Shaping an antibody interface on ribonuclease VapC47

The antibody Fv studied here covers a largely helical face of VapC47, a ribonuclease from Mycobacterium tuberculosis. This surface combines a patch of leucines with a tyrosine, arginines and several acidic side chains. All structures and effects on binding described here are computed, not measured.

Target: MIYMDTSALTKLLISEPETTELRTWLTAQSGQGEDAATSTLGRVELMRVVARYGQPGQTERARYLLDGLDILPLTEPVIGLAETIGPATLRSLDAIHLAAAAQIKRELTAFVTYDHRLLSGCREVGFVTASPGAVR

Starting antibody: VH: EVQLVQSGAEVKKPGSSVKVSCKASGYTFTKYKMHWVRQAPGQGLEWIGEIYPKKGKTKYNQKFKDRATLTVDKSTSTAYMELSSLRSEDTAVYYCARIHMPWLDFYLAVWGQGTLVTVSS VL: DIQMTQSPSSVSASVGDRVTITCKASQSIGDEIAWYQQKPGKSPKLLIYKTDNPESGVPSRFSDSGSGTDFTLTISSLQPEDFATYFCQQAVSISFTFGGGTKVEIK

Co-folded model of the target and the binder:
């Protein structure tokens, strides 16, 4: 299982420098048997990105993208975990992404994000991360 | 090697139905949406619809919504397109086509060889 | 539905010529266009997707450009194997639509 946050989903919807490498990497992961997921939070955030910055038709594309993913629920145990997961300086929305991904921790082969704070949070909780095409 | 192999040509009478098969190999069938596109003789391409084998979810071109039915058999990795109430205007080559990237691609990278359906009295 | 108006409908050209094919979308599609090549009796072949993303194995003489509503496919130096029909496709709406095609013929 691969978890993608909104920064990764946005690059699949809106063409950015990393988009081609991200697409290639995801195709390789799928060829190795991986499924892709986000959370209800990632769904909400993506739709709000489209509302603020989207071109005509991108709302429909965002729905199409989300249809292809497993959408992990924000259950009461997930919300409880989000209160304490990661470093205390982690922003609340980042903590919710980590807690949502923790639902699939045993199956999680990569947490895909381009947000530096979220990358740091992933390392603290022991998630394998990927940011295909990112410049270091 | 990724392949899409379609069923053979068919001759049908007006008012009947046709069911075209598309057998997939060389990839994980359930991870890629499958599209159907047709091409009338000497004409351009017309999108019929799509099916996502993992979820069984379909979307149709509004033109075909009442006559086209897309299905899959996951156990044989085979997609099917059924078109009912056939007319002479439905004479075309019918293609199955797979998306380029799993989950969220809109580009048709792998195509079947096509199936000619001829509708005549 | 988003209409794709492709022009010209045909072009006669010689080997080595520069060929330009245009598509106009009835509304903005951003960069969400694909180009296909189809030879007689064959299935379409994806050439370029999402503007400036060539499919693996596509020769460098094929390029595209555009954004919004106006798009072009260019063959910089036509080769004998490039005589075919070319189609554009908008990929922003789930109800996919194609241009009418441009037949590139030997002069």
């Amino acid at each position: 299982m691969i978890y993608m946050d909104t920064s990764a989903l946005t690059k699949l919807l809106i063409s950015e420098p990393e988009t081609t490498e991200l697409r290639t990497w995801l195709t390789a992961q799928s060829g190795q048997g991986e499924d892709a997921a986000t959370s209800t939070l990632g769904r909400v955030e993506l739709m709000r990105v489209v509302a603020r910055y989207g071109q005509p038709g991108q709302t429909e594309r965002a729905r199409y993208l989300l249809d292809g993913l497993d959408i992990l629920p924000l259950t009461e145990p997930v919300i409880g975990l989000a209160e304490t997961i990661g470093p205390a300086t982690l922003r609340s929305l980042d903590a919710i992404h980590l807690a949502a991904a923790a639902q699939i921790k045993r199956e999680l082969t990569a947490f895909v994000t381009y947000d530096h704070r979220l990358l740091s949070g992933c390392r603290e909780v022991g998630f394998v991360t990927a940011s295909p095409g990112a410049v270091r | 090697e990724v392949q899409l192999v379609q069923s053979g040509a068919e001759v049908k009478k007006p008012g009947s139905s046709v069911k075209v098969s598309c057998k997939a190999s060389g990839y994980t069938f359930t991870k890629y949406k499958m599209h159907w596109v047709r091409q009338a003789p000497g004409q351009g391409l017309e999108w019929i619809g799509e099916i996502y084998p993992k979820k069984g979810k379909t979307k149709y071109n509004q033109k075909f919504k009442d006559r086209a039915t897309l299905t899959v058999d996951k156990s044989t990795s085979t997609a099917y397109m059924e078109l009912s109430s056939l007319r002479s205007e439905d004479t075309a080559v019918y293609y199955c086509a797979r998306i380029h990237m799993p989950w969220l691609d809109f580009y048709l990278a792998v195509w079947g060889q096509g199936t000619l359906v001829t509708v005549s009295s | 539905d988003i209409q794709m108006t492709q022009s010209p409908s045909s072009v006669s050209a010689s080997v080595g010529d520069r060929v330009t094919i245009t598509c106009k979308a009835s509304q903005s599609i951003g960069d969400e266009i694909a180009w296909y090549q189809q030879k007689p009796g064959k299935s379409p072949k994806l050439l370029i997707y999402k503007t400036d993303n060539p499919e693996s194995g596509v020769p460098s003489r094929f390029s595209d450009s555009g954004s919004g509503t106006d798009f072009t496919l260019t063959i910089s130096s036509l080769q004998p194997e490039d005589f075919a029909t070319y189609f554009c496709q908008q990929a922003v709406s789930i109800s996919f639509t194609f241009g009418g095609g441009t037949k590139v013929e030997i002069k």

Numbering runs sequentially along each chain. Antibody residues are labelled heavy or light, and all others belong to the target. At the start, heavy CDR3 lies across L12, L26, L65 and L69, heavy-chain lysines pair with D35, D67 and D70, and both chains meet R61 and Y64. This antibody is the current lead until a design improves on it.

The first design, heavy M101K/W103V with light E32W, leaves predicted binding about the same. Heavy K101 gives up packing against R23 and L26, and the small heavy V103 only grazes the target where tryptophan lies broadly across it. Light W32 still rests on R61, without the salt bridge. New contacts from heavy L104 may offset these losses.

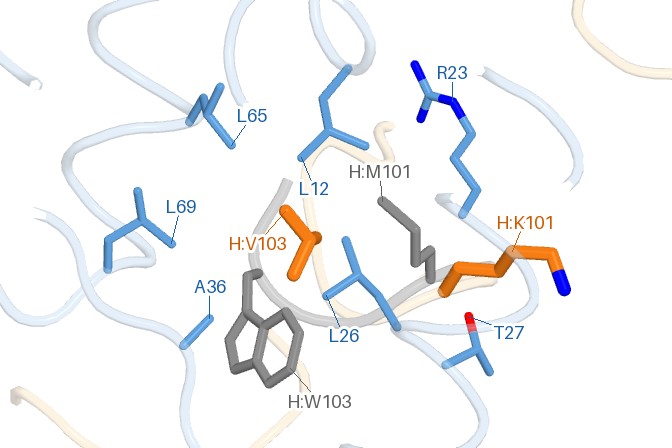
Heavy W103V and M101K near R23, L26 and L65, with old side chains gray, new ones orange and target residues blue. Only one of the repeated predictions is pictured each time, with dashes for its possible hydrogen bonds; the text follows the consensus of the predictions, so the two can differ.

With heavy K55W/D105Q/F106Y and light N53Q, the modelled interaction gets weaker. Heavy W55 loses the lysine's hydrogen bonds to the D67 and L69 backbone, and heavy Q105 trades a salt bridge with R23 for a hydrogen bond to R61. Heavy Y106 packs as before, while light Q53 reaches T24 as well as T20. The lost polar contacts may contribute, but no substitution is isolated.

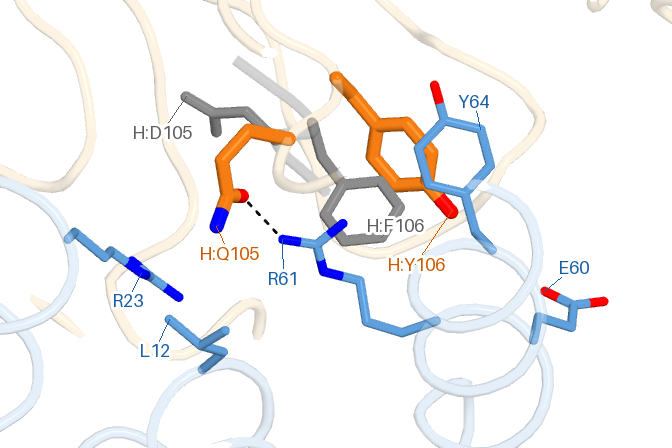
Heavy F106Y and D105Q with R23, R61 and Y64.

Light Y49E, in the framework, makes little difference to predicted binding. The tyrosine only brushes R23 and the glutamate finds no lasting partner, which suggests a peripheral position.

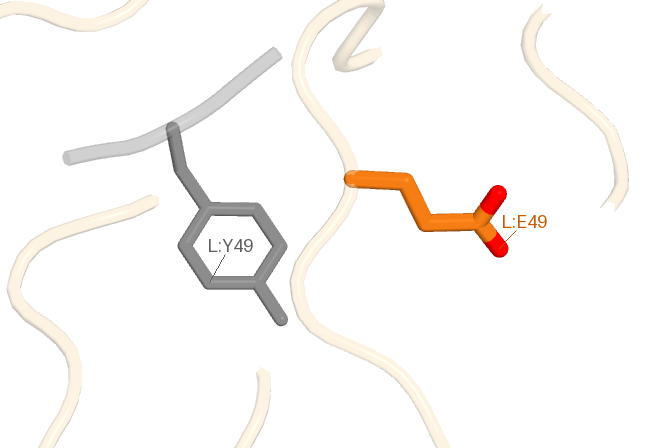
Light Y49E, with the old antibody laid onto the new pose and no target residue close enough to draw.

Heavy K57H/M101D/F106Y with light V92K also holds the modelled interaction level. Heavy H57 hydrogen-bonds to D67 in place of a salt bridge, and heavy Y106 stays against R61 and Y64. Heavy D101 and light K92 exchange packing for hydrogen bonds, to T27 and the P56 backbone respectively. The starting antibody remains the current lead.

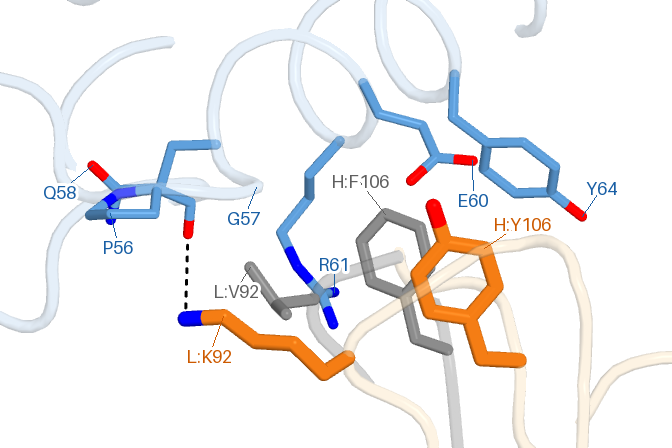
Light V92K and heavy F106Y beside P56, G57, R61 and Y64.

A design carrying heavy K33R alone is predicted to bind slightly more tightly, and it becomes the current lead. Arginine, like lysine, lies against Y64 and donates a hydrogen bond to its backbone. Elsewhere heavy H100 gains a hydrogen bond to R23 while heavy K59 loses its salt bridge with D67, so the contacts do not clearly explain this small gain.

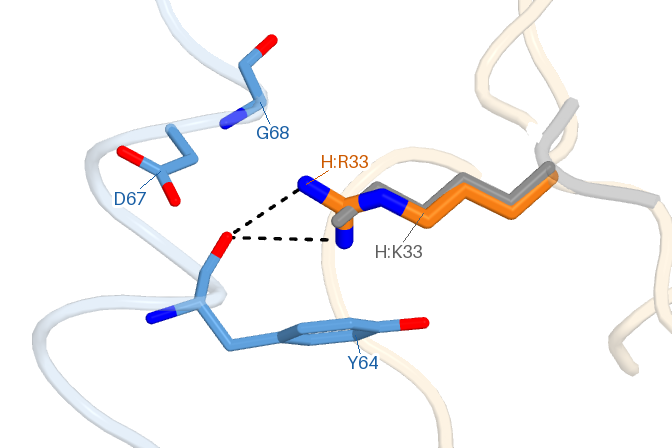
Heavy K33R next to Y64, D67 and G68.

Predicted binding hardly moves with heavy H100D/P102H and light E32W/N53Q. Heavy D100 drops the bond to R23, whereas heavy H102 adds hydrogen bonds to S30 and the E34 backbone. Light W32 loses the R61 salt bridge but spreads onto L12 and L13, and light Q53 bonds to T20. New contacts need not amount to a net gain.

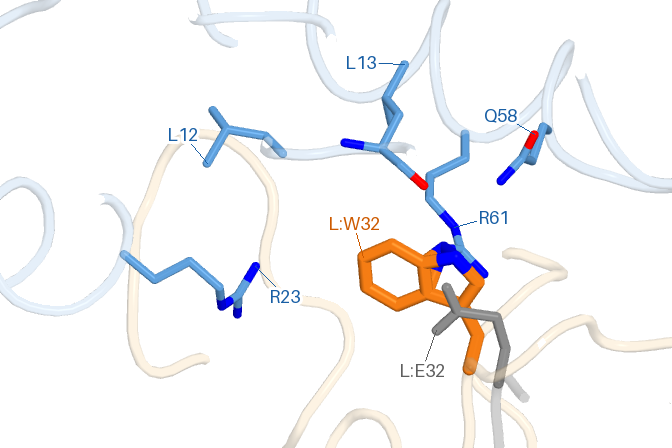
Light E32W among L12, L13 and R61.

Heavy K31Y/R33V/F106E is expected to bind about as well as the current lead. Heavy Y31 replaces a salt bridge to D35 with packing along S30 and the loop from G33 to D35. Heavy V33 and heavy E106 both let go of Y64, although the glutamate pairs with R23 and R61. Gains and losses plausibly cancel.

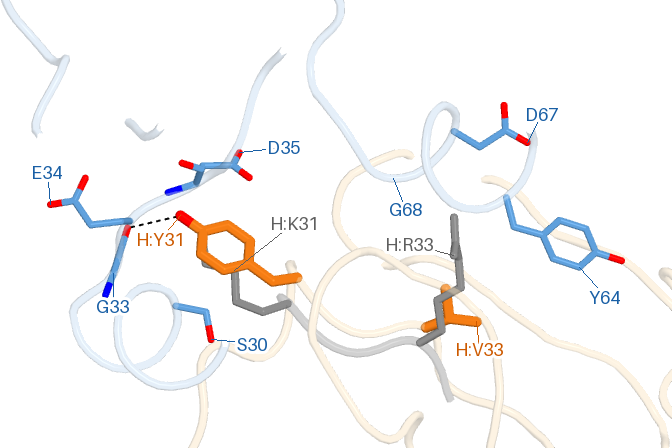
Heavy K31Y and R33V with S30, G33, E34, D35 and Y64.

For heavy R33Y/H100N/L104D, modelled strength is again similar, though the pose shifts. Heavy Y33 keeps packing against Y64 and bonds to D67, while heavy N100 loses R23. The charged heavy D104 leaves L12 and L65, hinting that the leucine's packing there is dispensable.

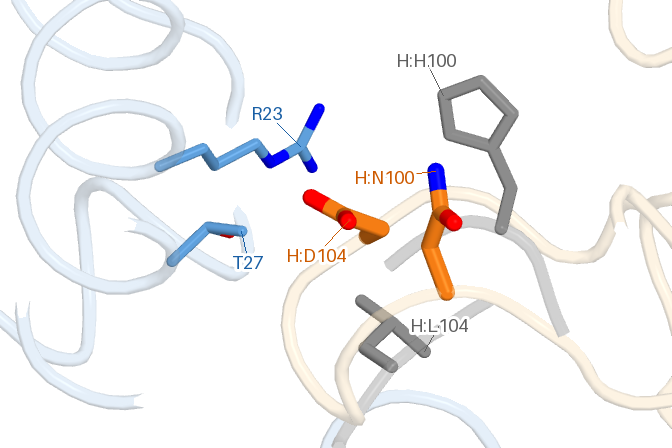
Heavy L104D and H100N near R23 and T27, with the old antibody laid onto the new pose.

Heavy E50M/K55F/M101R brings no appreciable change in predicted binding. Heavy M50 touches Y64 without the glutamate's hydrogen bond, and heavy F55 swaps backbone hydrogen bonds for packing against L69 and D70. Heavy R101 leaves L12 and R23 to bond with T27.

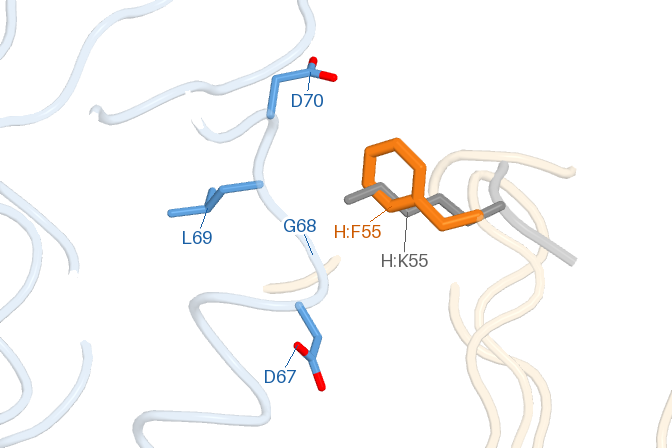
Heavy K55F beside D67, G68, L69 and D70.

After light K50Y, the modelled interaction stays much as it is. The lysine touches S15 and sits near the like-charged R61, whereas tyrosine packs and hydrogen-bonds with R23. Removing a repulsion ought to help, but heavy H100 loses its own bond to R23, which may cancel the benefit.

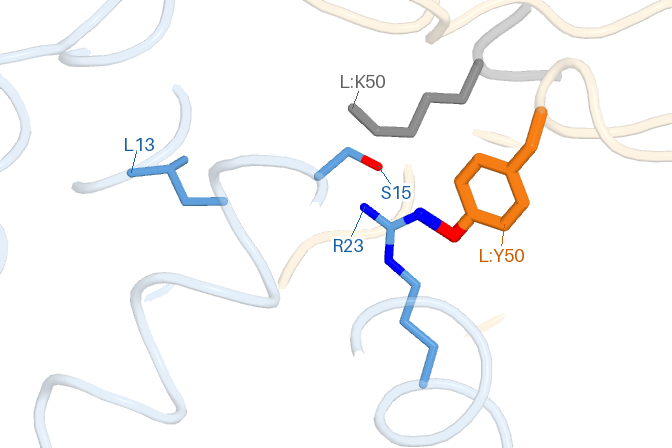
Light K50Y with L13, S15 and R23.

The design combining heavy W103I/F106L with light V92Y is predicted to bind far more tightly. Heavy I103 keeps L26 and A36 but exchanges the tryptophan's polar neighbours, S30 and D35, for L65 and L69, natural partners for a branched aliphatic side chain. Heavy L106 retains Y64 and releases R61. At light 92, where valine touches only G57, tyrosine extends over Q55, Q58 and R61 as well, with hydrogen bonds to Q55, the P56 backbone and, through its own backbone, R61. Better hydrophobic fit and wider coverage are both plausible causes, and their shares cannot be separated. All three substitutions join heavy K33R in the current lead.

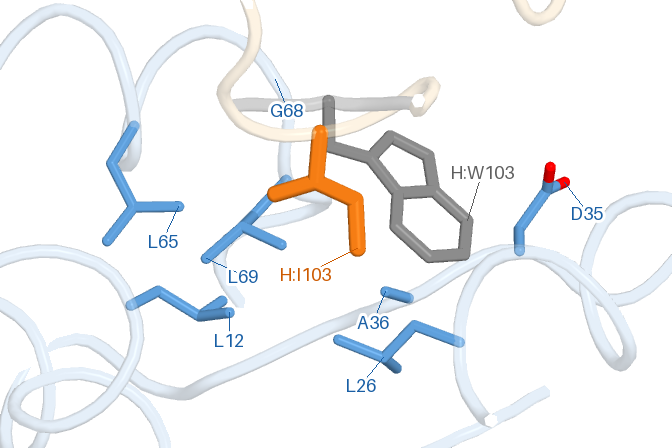
Heavy W103I among L26, A36, L65 and L69.

Adding light S28Y has no clear effect on predicted binding. The ring settles against Q55, which serine scarcely reaches, but light Y92 loses its hydrogen bond to that residue, so one contact may simply replace another.

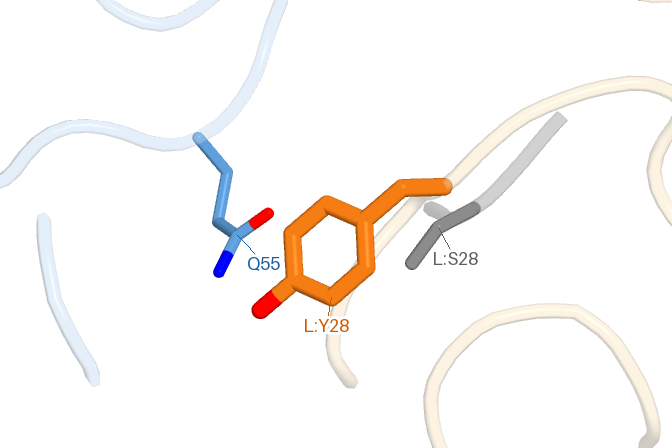
Light S28Y beside Q55.

With heavy K31H/M101H/L104G and light D52G, the modelled interaction gets stronger, and all four are carried forward. Heavy H31 trades the D35 salt bridge for hydrogen bonds to S30 and D35, and lies along S30, G33 and E34. Heavy H101 rests on R23 as methionine does. Heavy G104 gives up packing against L13, Y64 and L65, and light 52 has no stable contact before or after. The fit of heavy H31 is a tempting explanation, although the glycines could also alter loop shape. The gain comes even as heavy D105 loses its salt bridge with R23.

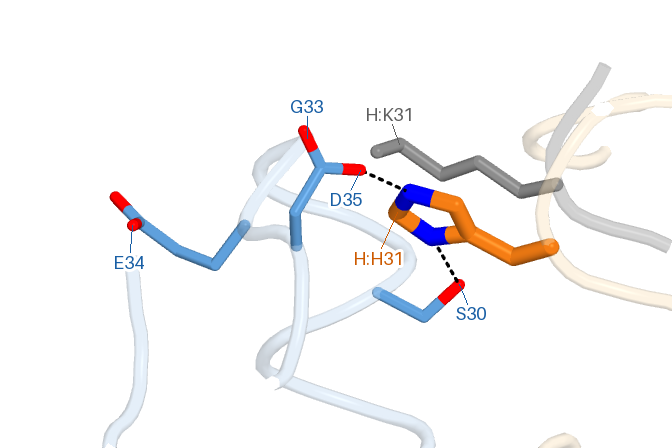
Heavy K31H against S30, G33, E34 and D35.

Light I94V leaves predicted binding essentially unchanged. Valine covers E60 and Y64 just as isoleucine does, so the extra carbon seems to matter little. The current lead keeps its isoleucine.

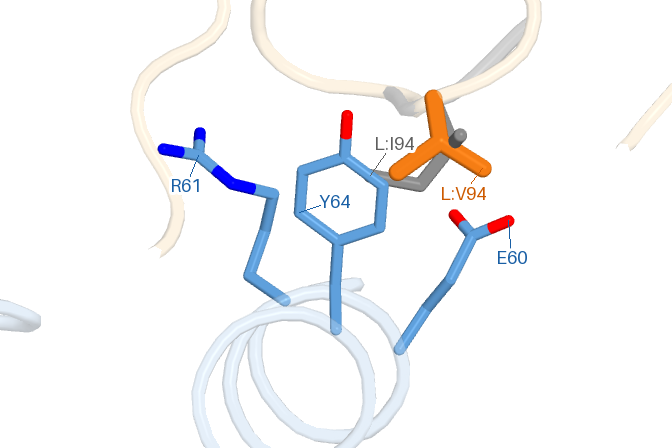
Light I94V near E60, R61 and Y64.

Heavy R33F with light E32Q/Y92M/I94K is predicted to bind more weakly. Heavy F33 loses the hydrogen bond to the Y64 backbone, and light Q32 reduces the R61 salt bridge to a hydrogen bond. Light M92 touches P56 and G57 but lacks the tyrosine's hydrogen bonds. Light K94 gains a salt bridge with D67, while heavy E50 parts from Y64. Earlier designs tolerate similar losses at heavy 33 and light 32, so suspicion leans toward light 92 and 94, or the accumulated changes.

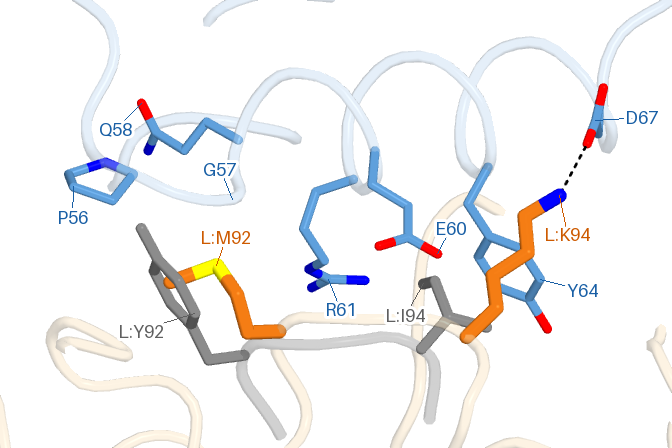
Light Y92M and I94K with P56, G57, E60, Y64 and D67.

The best design overall carries heavy K31H/K33R/M101H/W103I/L104G/F106L and light D52G/V92Y. Its interface is modelled with confidence, and it is predicted to bind far more tightly than the starting antibody.

Final antibody: VH: EVQLVQSGAEVKKPGSSVKVSCKASGYTFTHYRMHWVRQAPGQGLEWIGEIYPKKGKTKYNQKFKDRATLTVDKSTSTAYMELSSLRSEDTAVYYCARIHHPIGDLYLAVWGQGTLVTVSS VL: DIQMTQSPSSVSASVGDRVTITCKASQSIGDEIAWYQQKPGKSPKLLIYKTGNPESGVPSRFSDSGSGTDFTLTISSLQPEDFATYFCQQAYSISFTFGGGTKVEIK

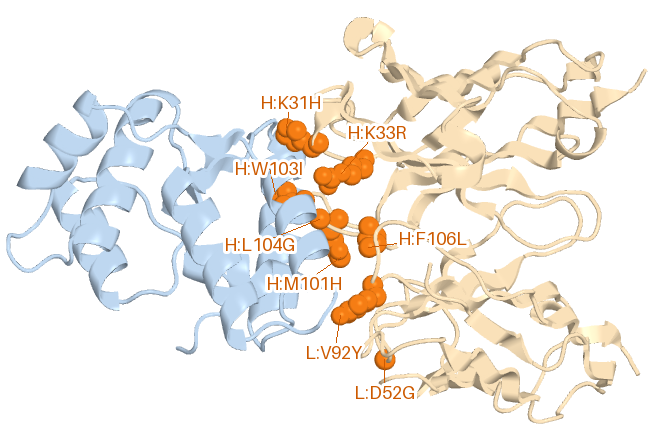
The final complex, with the target pale blue, the antibody pale orange and side chains that differ from the start as orange spheres.

Against this target, the predictions favor aliphatic side chains at heavy 103, on L65 and L69, and at heavy 106, on Y64, together with tyrosine at light 92 beside P56 and G57. They also favor a set of substitutions that places histidine at heavy 31, within hydrogen-bonding reach of S30 and D35. These preferences come from groups, and only the slight advantage of arginine over lysine at heavy 33 is shown alone.

Around them, the favored interface keeps lysines at heavy 54, 55 and 57 facing the acidic stretch from D67 to D70, glutamates at heavy 50 and light 32 for Y64 and R61, and isoleucine or valine at light 94. Single substitutions at light 28, 49 and 50 offer no predicted gain. The combinations to avoid are those that shed several polar contacts together, either at heavy 55 and 105 or around P56, R61 and Y64.